Side-chain changes in a nanobody directed at a PilZ domain-containing protein

The target is a PilZ domain-containing protein, or possibly one domain of it. Its site consists of strands carrying both hydrophobic and polar side chains, together with loops that hold several charged residues.

The target sequence is: MNRLRFLRSPSPAPRPRRFAYPVPWRVDRSAAPHLRLVNDGREPLSGVTVSVAGGSRLRVSGPSSVQPGEAVRASVSGRHPERDTVLVVRWFPPDGREYLWQISL

The binder is a nanobody with three recognition loops, CDR1 to CDR3, and it starts as: QVQLVESGGGSVQAGGSLRLSCAASGRTSSIFQMAWFRQAPGKERENVAVIIWVTGSTYYAESVKGRFTISRDNAKNTVYLQMNSLKPEDTAVYYCAASHPPEGGAFRLWELDYWGQGTQVTVSS

Structure prediction before any mutation:
Amino acid sequence: MNRLRFLRSPSPAPRPRRFAYPVPWRVDRSAAPHLRLVNDGREPLSGVTVSVAGGSRLRVSGPSSVQPGEAVRASVSGRHPERDTVLVVRWFPPDGREYLWQISL
Amino acid sequence: QVQLVESGGGSVQAGGSLRLSCAASGRTSSIFQMAWFRQAPGKERENVAVIIWVTGSTYYAESVKGRFTISRDNAKNTVYLQMNSLKPEDTAVYYCAASHPPEGGAFRLWELDYWGQGTQVTVSS
């Protein structure tokens, strides 16, 4: 133990990430294929963007700064949007960190 | 469970270009993000570029925007960093990194689980 202690690996050793962060979004699918991403958290979210993967097309409207209770609207179209669509939501809470969340429809 | 091997580092004069490659092996089918970081002697590691695998979305540190481009080759499980208009300030060890998606919930961009050993880039005046 004591000999191995003096050989601490210097930086740049990675800092492993072990857990997921809370998601402030509620996905309202009641008007599918039009989705509402509602900020159900307690803080404003800035820089909000949505991107899509798979064979679907995406149209996004709404504020890029989303207050608690406000929503961003996403309309998804394509051959099988309910099966082939992954959305990635990106936002910044007040702590200034950049967060991502992957949603499957 | 993911191994990353960087290549393409070397020495170049200011204004020159280099292209770095990072080949991923092991459990690659569920990689969510891959990124480049760099660390100059005596400085903290800093973000360079990141790509979200499923969407192809890219994000860059301000210091490299317009000069560096991250791209991917899905068939080879490889990402590239094209570095143009290189400056002496770009001299660093460049690291490739990757992560899988977390179990449920959100994750932070630039937080990666797997790291390569790094490749040296030296830009001389």
């Amino acid at each position: 133990m004591n000999r191995l202690r003096f050989l601490r690996s210097p930086s740049p050793a990675p800092r492993p990430r072990r857990f997921a962060y809370p998601v402030p979004w509620r996905v309202d699918r009641s008007a599918a294929p039009h989705l509402r991403l509602v900020n159900d958290g307690r803080e404003p979210l800035s820089g909000v963007t949505v991107s899509v993967a798979g064979g679907s097309r995406l149209r996004v409207s709404g504020p890029s700064s989303v207050q608690p209770g406000e929503a961003v609207r996403a309309s998804v179209s394509g051959r099988h949007p309910e099966r082939d669509t992954v959305l990635v939501v990106r936002w910044f809470p007040p702590d200034g960190r950049e967060y991502l969340w992957q949603i499957s429809l | 469970q993911v191994q990353l091997v960087e290549s393409g580092g070397g020495s170049v004069q200011a204004g020159g270009s280099l292209r770095l490659s990072c080949a991923a092996s092991g459990r690659t089918s569920s990689i969510f993000q891959m990124a480049w970081f760099r660390q100059a002697p005596g400085k903290e590691r800093e973000n360079v570029a990141v790509i979200i695998w499923v969407t192809g979305s890219t994000y860059y540190a301000e210091s490299v925007k317009g000069r560096f481009t991250i791209s991917r080759d899905n068939a080879k499980n490889t990402v590239y960093l094209q570095m143009n208009s290189l400056k002496p300030e770009d001299t660093a060890v460049y690291y490739c990194a990757a992560s899988h998606p977390p179990e449920g919930g959100a994750f932070r961009l630039w937080e990666l689980d797997y790291w390569g050993q790094g490749t040296q880039v030296t830009v001389s005046s």

Numbering runs sequentially along each chain and follows no antibody scheme. All structures, and all judgments of whether a change strengthens, weakens or preserves binding, are computed rather than measured. Each trial is built on, and compared with, the best design so far, and only improvements are carried forward.

Glutamate in place of Ala106, in CDR3, is predicted to make the binder stick far less tightly. The alanine forms a backbone hydrogen bond with target Tyr21 and rests against that residue and Trp91. The variant cannot be placed reliably, which suggests that a longer, charged side chain fits poorly beside these rings.

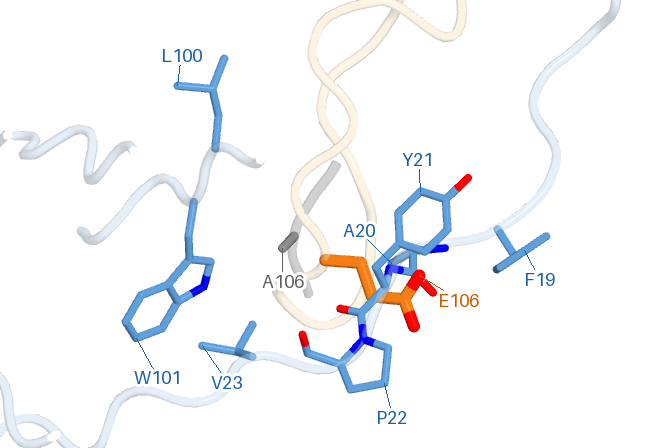
Glutamate in place of Ala106, laid onto the earlier pose near target Tyr21 and Trp101, with the old side chain gray, the new one orange and target residues blue. Each close-up shows one of several predicted models, with close polar atoms joined by dashes; a bond that most other predictions lack is treated as absent in the text.

The predicted effect of leucine in place of Arg108, also in CDR3, is strongly detrimental. The arginine lies against target Tyr21, Arg97 and Tyr99 and hydrogen-bonds to Tyr99. With leucine, no dependable complex emerges, so these contacts probably outweigh any repulsion between the two arginines.

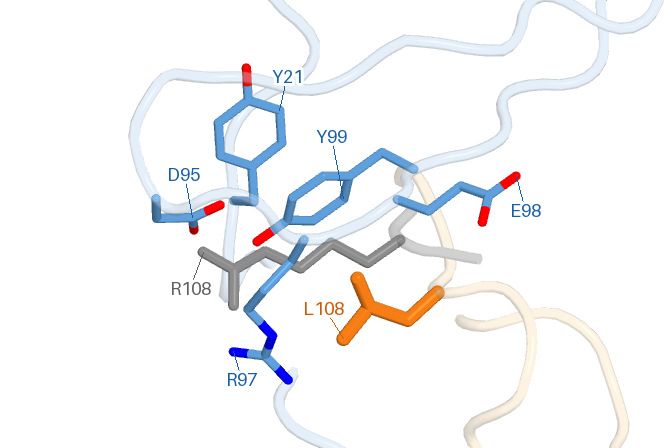
Leucine in place of Arg108, with target Tyr21, Arg97 and Tyr99.

With asparagine in place of Phe32 in CDR1 and valine in place of Ile52 in CDR2, the modelled interaction suffers. Valine still reaches target Leu100, but asparagine gives up the ring's contacts with target Val88 and Gln102, and binder Ala106 loses its backbone bond. Lost hydrophobic packing is a plausible cause, although neither change is tested alone.

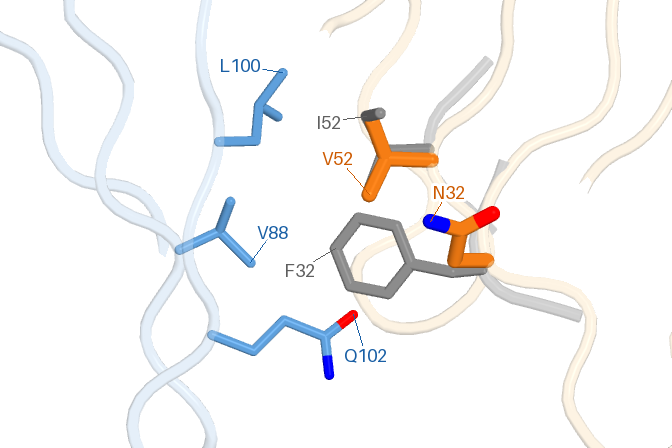
Asparagine in place of Phe32 and valine in place of Ile52, with target Val88, Leu100 and Gln102.

The binder next takes isoleucine in place of Thr55 in CDR2 and glutamate in place of Arg108, and its predicted affinity falls sharply. Threonine touches target Ser51 and Val88, while glutamate reverses the charge beside the target's tyrosines. No trustworthy structure results, and this trial alone cannot separate the two changes.

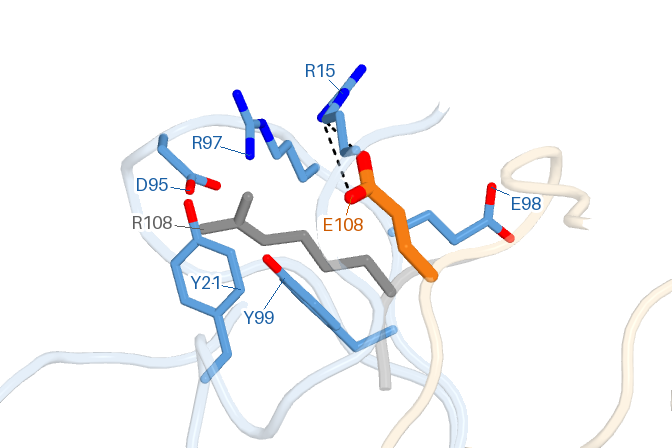
Glutamate in place of Arg108, with target Tyr21, Asp95, Arg97, Glu98 and Tyr99.

Put simply, phenylalanine in place of Val54 is expected to make the binder hold far less tightly. This CDR2 valine sits against target Ala53. The variant finds no convincing position, perhaps because there is too little room for a ring.

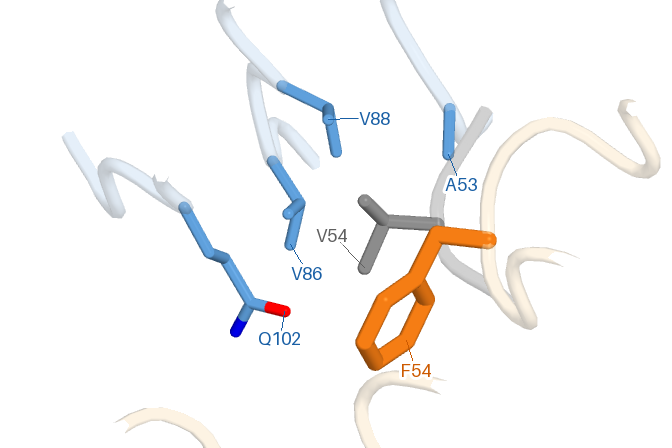
Phenylalanine in place of Val54, with target Ala53, Val86, Val88 and Gln102.

The computed effect of isoleucine in place of Thr55, by itself, is favorable, and the change is kept. Target Ser51 and Val88 remain its partners, so the gain may come from offering them a larger, more hydrophobic surface. The earlier paired loss now points to glutamate at binder position 108.

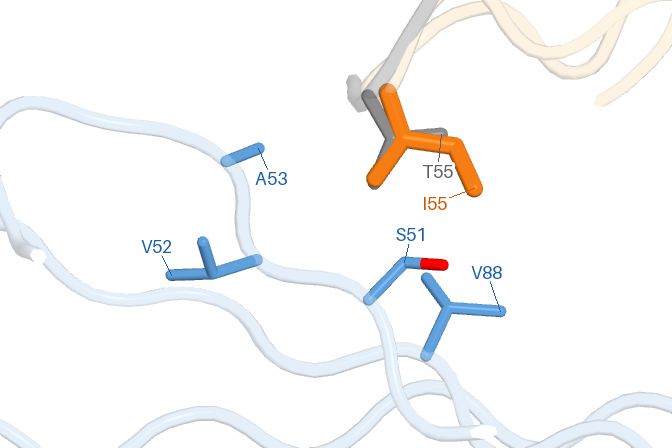
Isoleucine in place of Thr55, with target Ser51, Ala53 and Val88.

The predicted interaction suffers greatly with aspartate in place of Pro102 in CDR3. Proline rests on target Ala20, whereas aspartate only grazes target Arg18 and Phe19. The binder moves, and its Ala106 parts from target Tyr21 and Trp91. The rigid proline may hold the loop in shape.

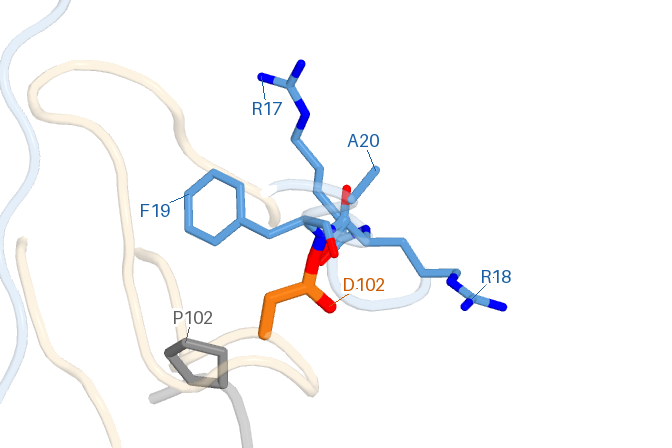
Aspartate in place of Pro102, with target Arg18, Phe19 and Ala20.

When CDR2 receives glutamate in place of Tyr59, predicted affinity rises, and the change is carried forward. Tyrosine lies against target Arg90, while glutamate sits near the like-charged target Glu98, and binder Phe32 gains contact with target Leu100. The glutamate's own contacts do not explain the gain, though attraction to Arg90 may contribute.

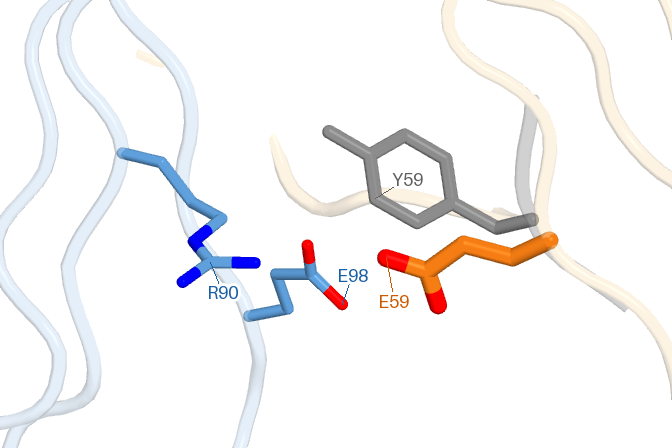
Glutamate in place of Tyr59, with target Arg90 and Glu98.

Together, glutamate in place of His100 and valine in place of Ala106 make the modelled binder stick far less tightly. CDR3 position 100 has no lasting contact before or after, but valine meets target Trp101 instead of Tyr21 and Trp91. The binder settles differently, and new bonds from its Glu59, Gly104 and Gly105 apparently fail to compensate. Neither change can be blamed alone.

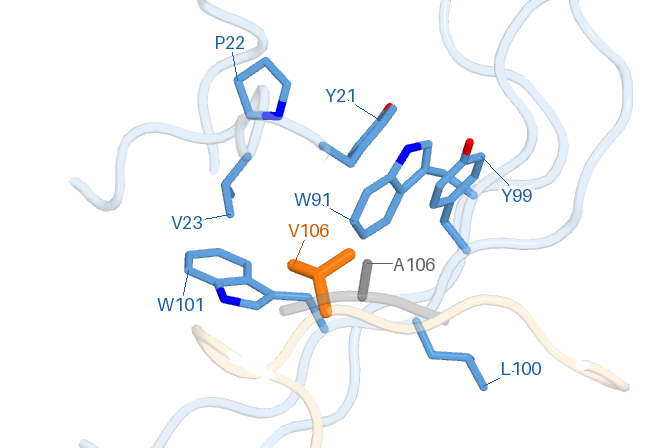
Valine in place of Ala106, with target Tyr21, Trp91 and Trp101.

The effect of proline in place of Ala106 on predicted binding is severely detrimental. Proline touches target Tyr21, Val23, Trp91 and Tyr99, but the backbone bond to Tyr21 disappears and the binder is displaced. Proline has no amide hydrogen and restricts the backbone, either of which could cost more than the extra packing returns.

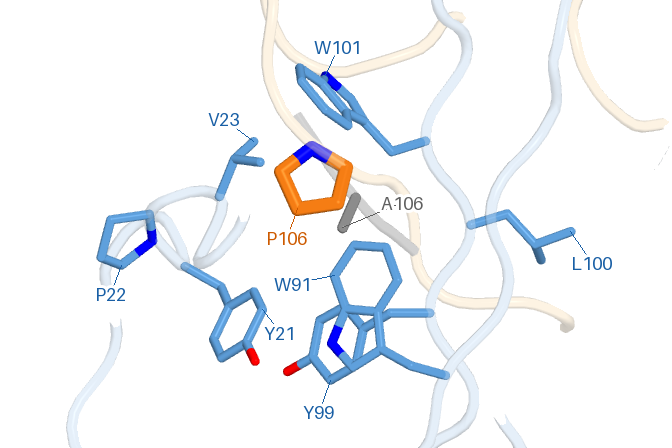
Proline in place of Ala106, with target Tyr21, Val23, Trp91 and Tyr99.

The computed interaction suffers badly with serine in place of Arg108. In the best design so far, the arginine hydrogen-bonds to both target Tyr21 and Tyr99. Serine is polar but presumably too short to reach them, and no reliable arrangement is found.

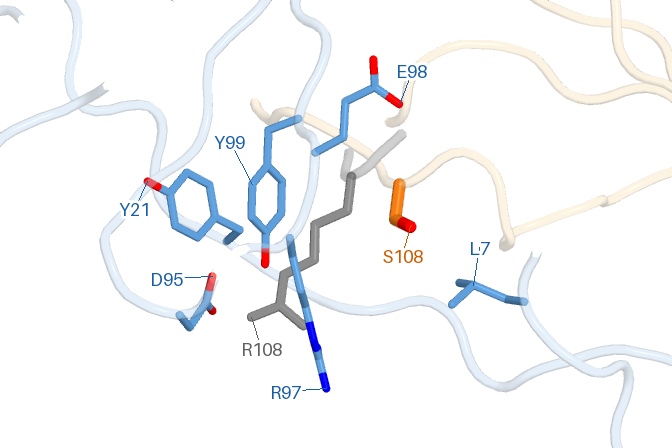
Serine in place of Arg108, with target Tyr21, Arg97 and Tyr99.

CDR3 is modified with arginine in place of Leu112, and predicted affinity falls steeply. Neither side chain holds a stable contact with the target, yet the binder shifts. Its Asp113 gains a salt bridge to target Arg18, while its Arg108 and Glu111 lose hydrogen bonds to the target's tyrosines. The leucine may support the loop's own conformation.

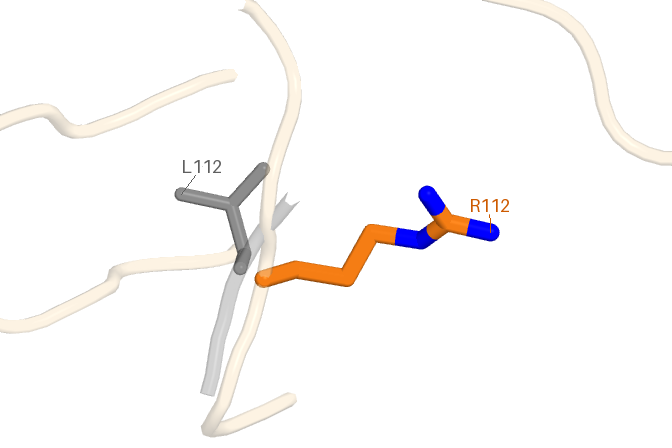
Arginine in place of Leu112, with no target residue near enough to draw.

Serine in place of Ala106, combined with tryptophan in place of Arg108, is predicted to loosen binding greatly. Both original residues engage target Tyr21, and the variant yields no credible complex. Added polarity at one position or a bulky ring at the other could be responsible.

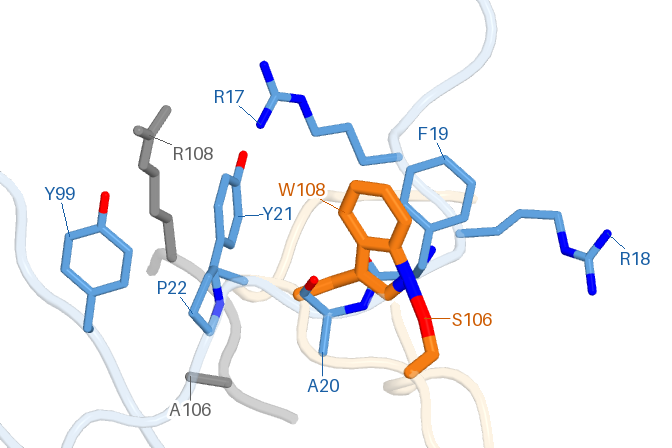
Serine in place of Ala106 and tryptophan in place of Arg108, laid onto the earlier pose near target Tyr21 and Tyr99.

The modelled effect of lysine in place of Pro101, in CDR3, is favorable, and it joins the best design so far. Proline only brushes target Gln102, whereas lysine lies against it, probably helped by its longer, flexible side chain.

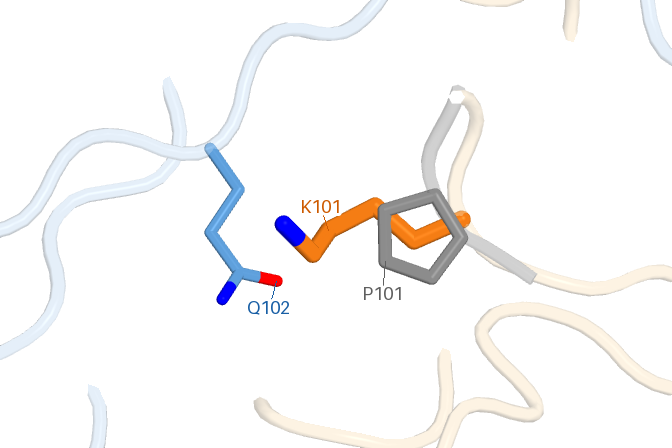
Lysine in place of Pro101, with target Gln102.

With valine in place of Ala106 and leucine in place of Asp113, the predicted interaction suffers heavily. The alanine adjoins target Tyr21 and Trp91, and the CDR3 aspartate touches target Arg18. The variant's position is too uncertain to show which change matters.

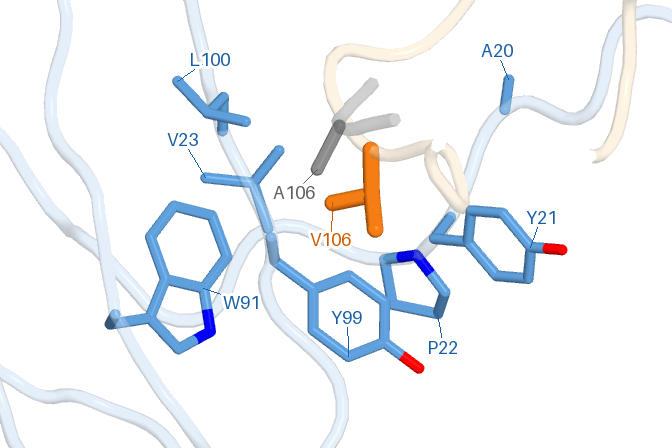
Valine in place of Ala106, laid onto the earlier pose near target Tyr21 and Trp91.

The binder then takes only leucine in place of Asp113, and its computed affinity drops sharply. The contact with target Arg18 vanishes, the binder moves, and its Ala106 and Arg108 lose their hydrogen bonds to target Tyr21. A negative charge near Arg18 may help to anchor the loop.

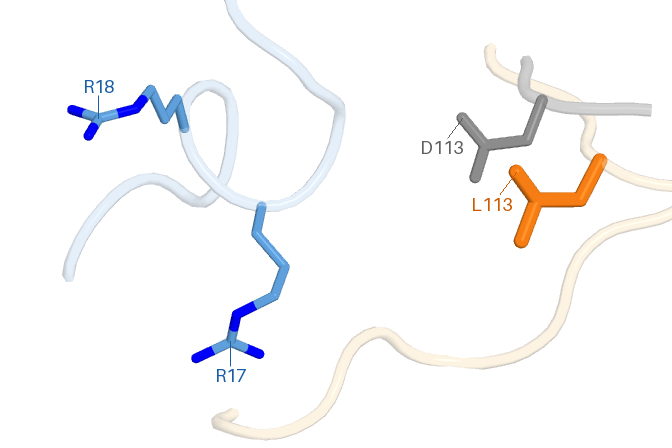
Leucine in place of Asp113, with target Arg17 and Arg18.

Aspartate in place of Pro102, now beside binder Lys101, is again predicted to make the binder stick far less tightly. Contact with target Ala20 is lost, and the repositioned binder's Ala106 and Arg108 no longer bond to target Tyr21. The repetition supports a structural role for this proline.

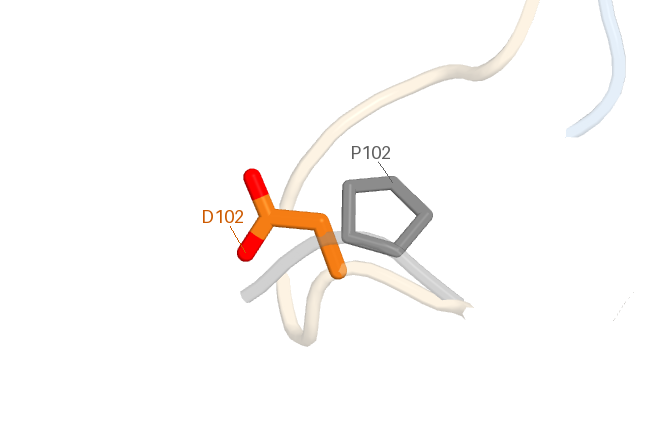
Aspartate in place of Pro102, with the old binder laid onto the new pose and no target residue near enough to draw.

The predicted effect of isoleucine in place of Phe32 and valine in place of Phe107 is favorable, and both are kept. Phe32 by now only skims target Val88 and Gln102, whereas isoleucine rests on target Leu100. Valine, in CDR3, preserves both the packing and the backbone bond with Leu100. Binder Ile52 and Val54 gain contacts, although binder Ala106 stops leaning on target Tyr21. Smaller hydrophobic residues may let the loops seat better, but the credit belongs to the pair.

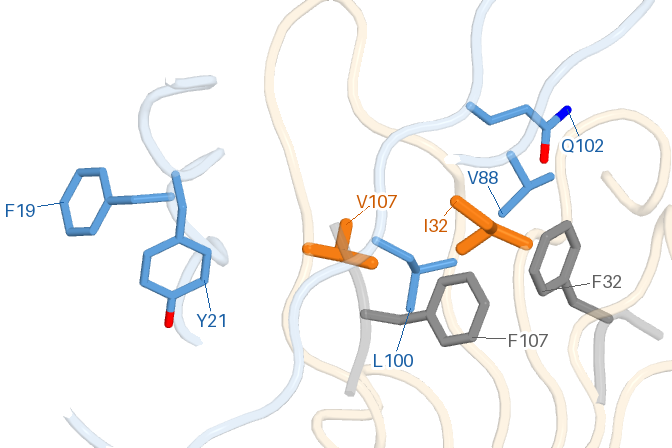
Isoleucine in place of Phe32 and valine in place of Phe107, with target Val88, Leu100 and Gln102.

The modelled interaction is essentially unaffected by aspartate in place of Gly104, and the change is not retained. Either residue makes only glancing contact with target Ala20, which may explain why this CDR3 position tolerates a charge.

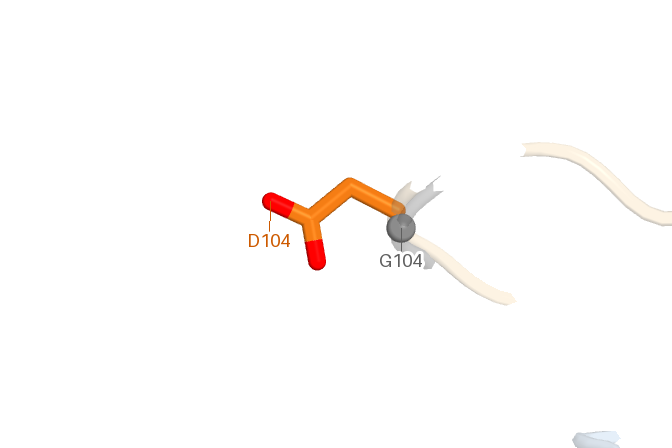
Aspartate in place of Gly104, with no target residue near enough to draw.

The best design overall carries Ile32, Ile55, Glu59, Lys101 and Val107. It is predicted to bind far better than the starting design, and its interface is modelled with confidence.

Its sequence is: QVQLVESGGGSVQAGGSLRLSCAASGRTSSIIQMAWFRQAPGKERENVAVIIWVIGSTEYAESVKGRFTISRDNAKNTVYLQMNSLKPEDTAVYYCAASHKPEGGAVRLWELDYWGQGTQVTVSS

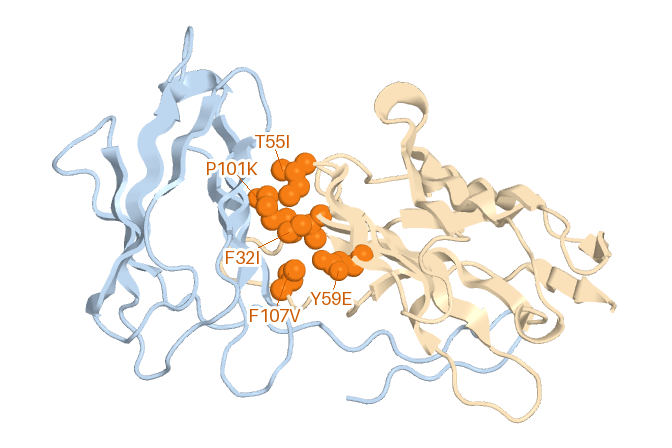
The final complex, with the target pale blue, the binder pale orange and the side chains that differ from the start as orange spheres.

Against this target, the predictions favor a CDR3 whose residues 106, 107 and 109 form backbone hydrogen bonds with target Tyr21, Leu100 and Glu98, respectively. That loop does best with a small alanine at 106, arginine at 108 to reach the target's tyrosines, proline at 102, lysine at 101 and leucine at 112. Branched hydrophobic residues at binder positions 32, 52, 54, 55 and 107 suit the surface around target Ala53, Val88 and Leu100. Acidic residues complement the target's arginines: in the final model, binder Glu59 pairs with Arg90, binder Glu111 with Arg18 and Arg97, and binder Asp113 with Arg18. The predictions disfavor enlarging the binder's Ala106 or replacing its Arg108, as well as phenylalanine at 54, aspartate at 102, arginine at 112 and leucine at 113.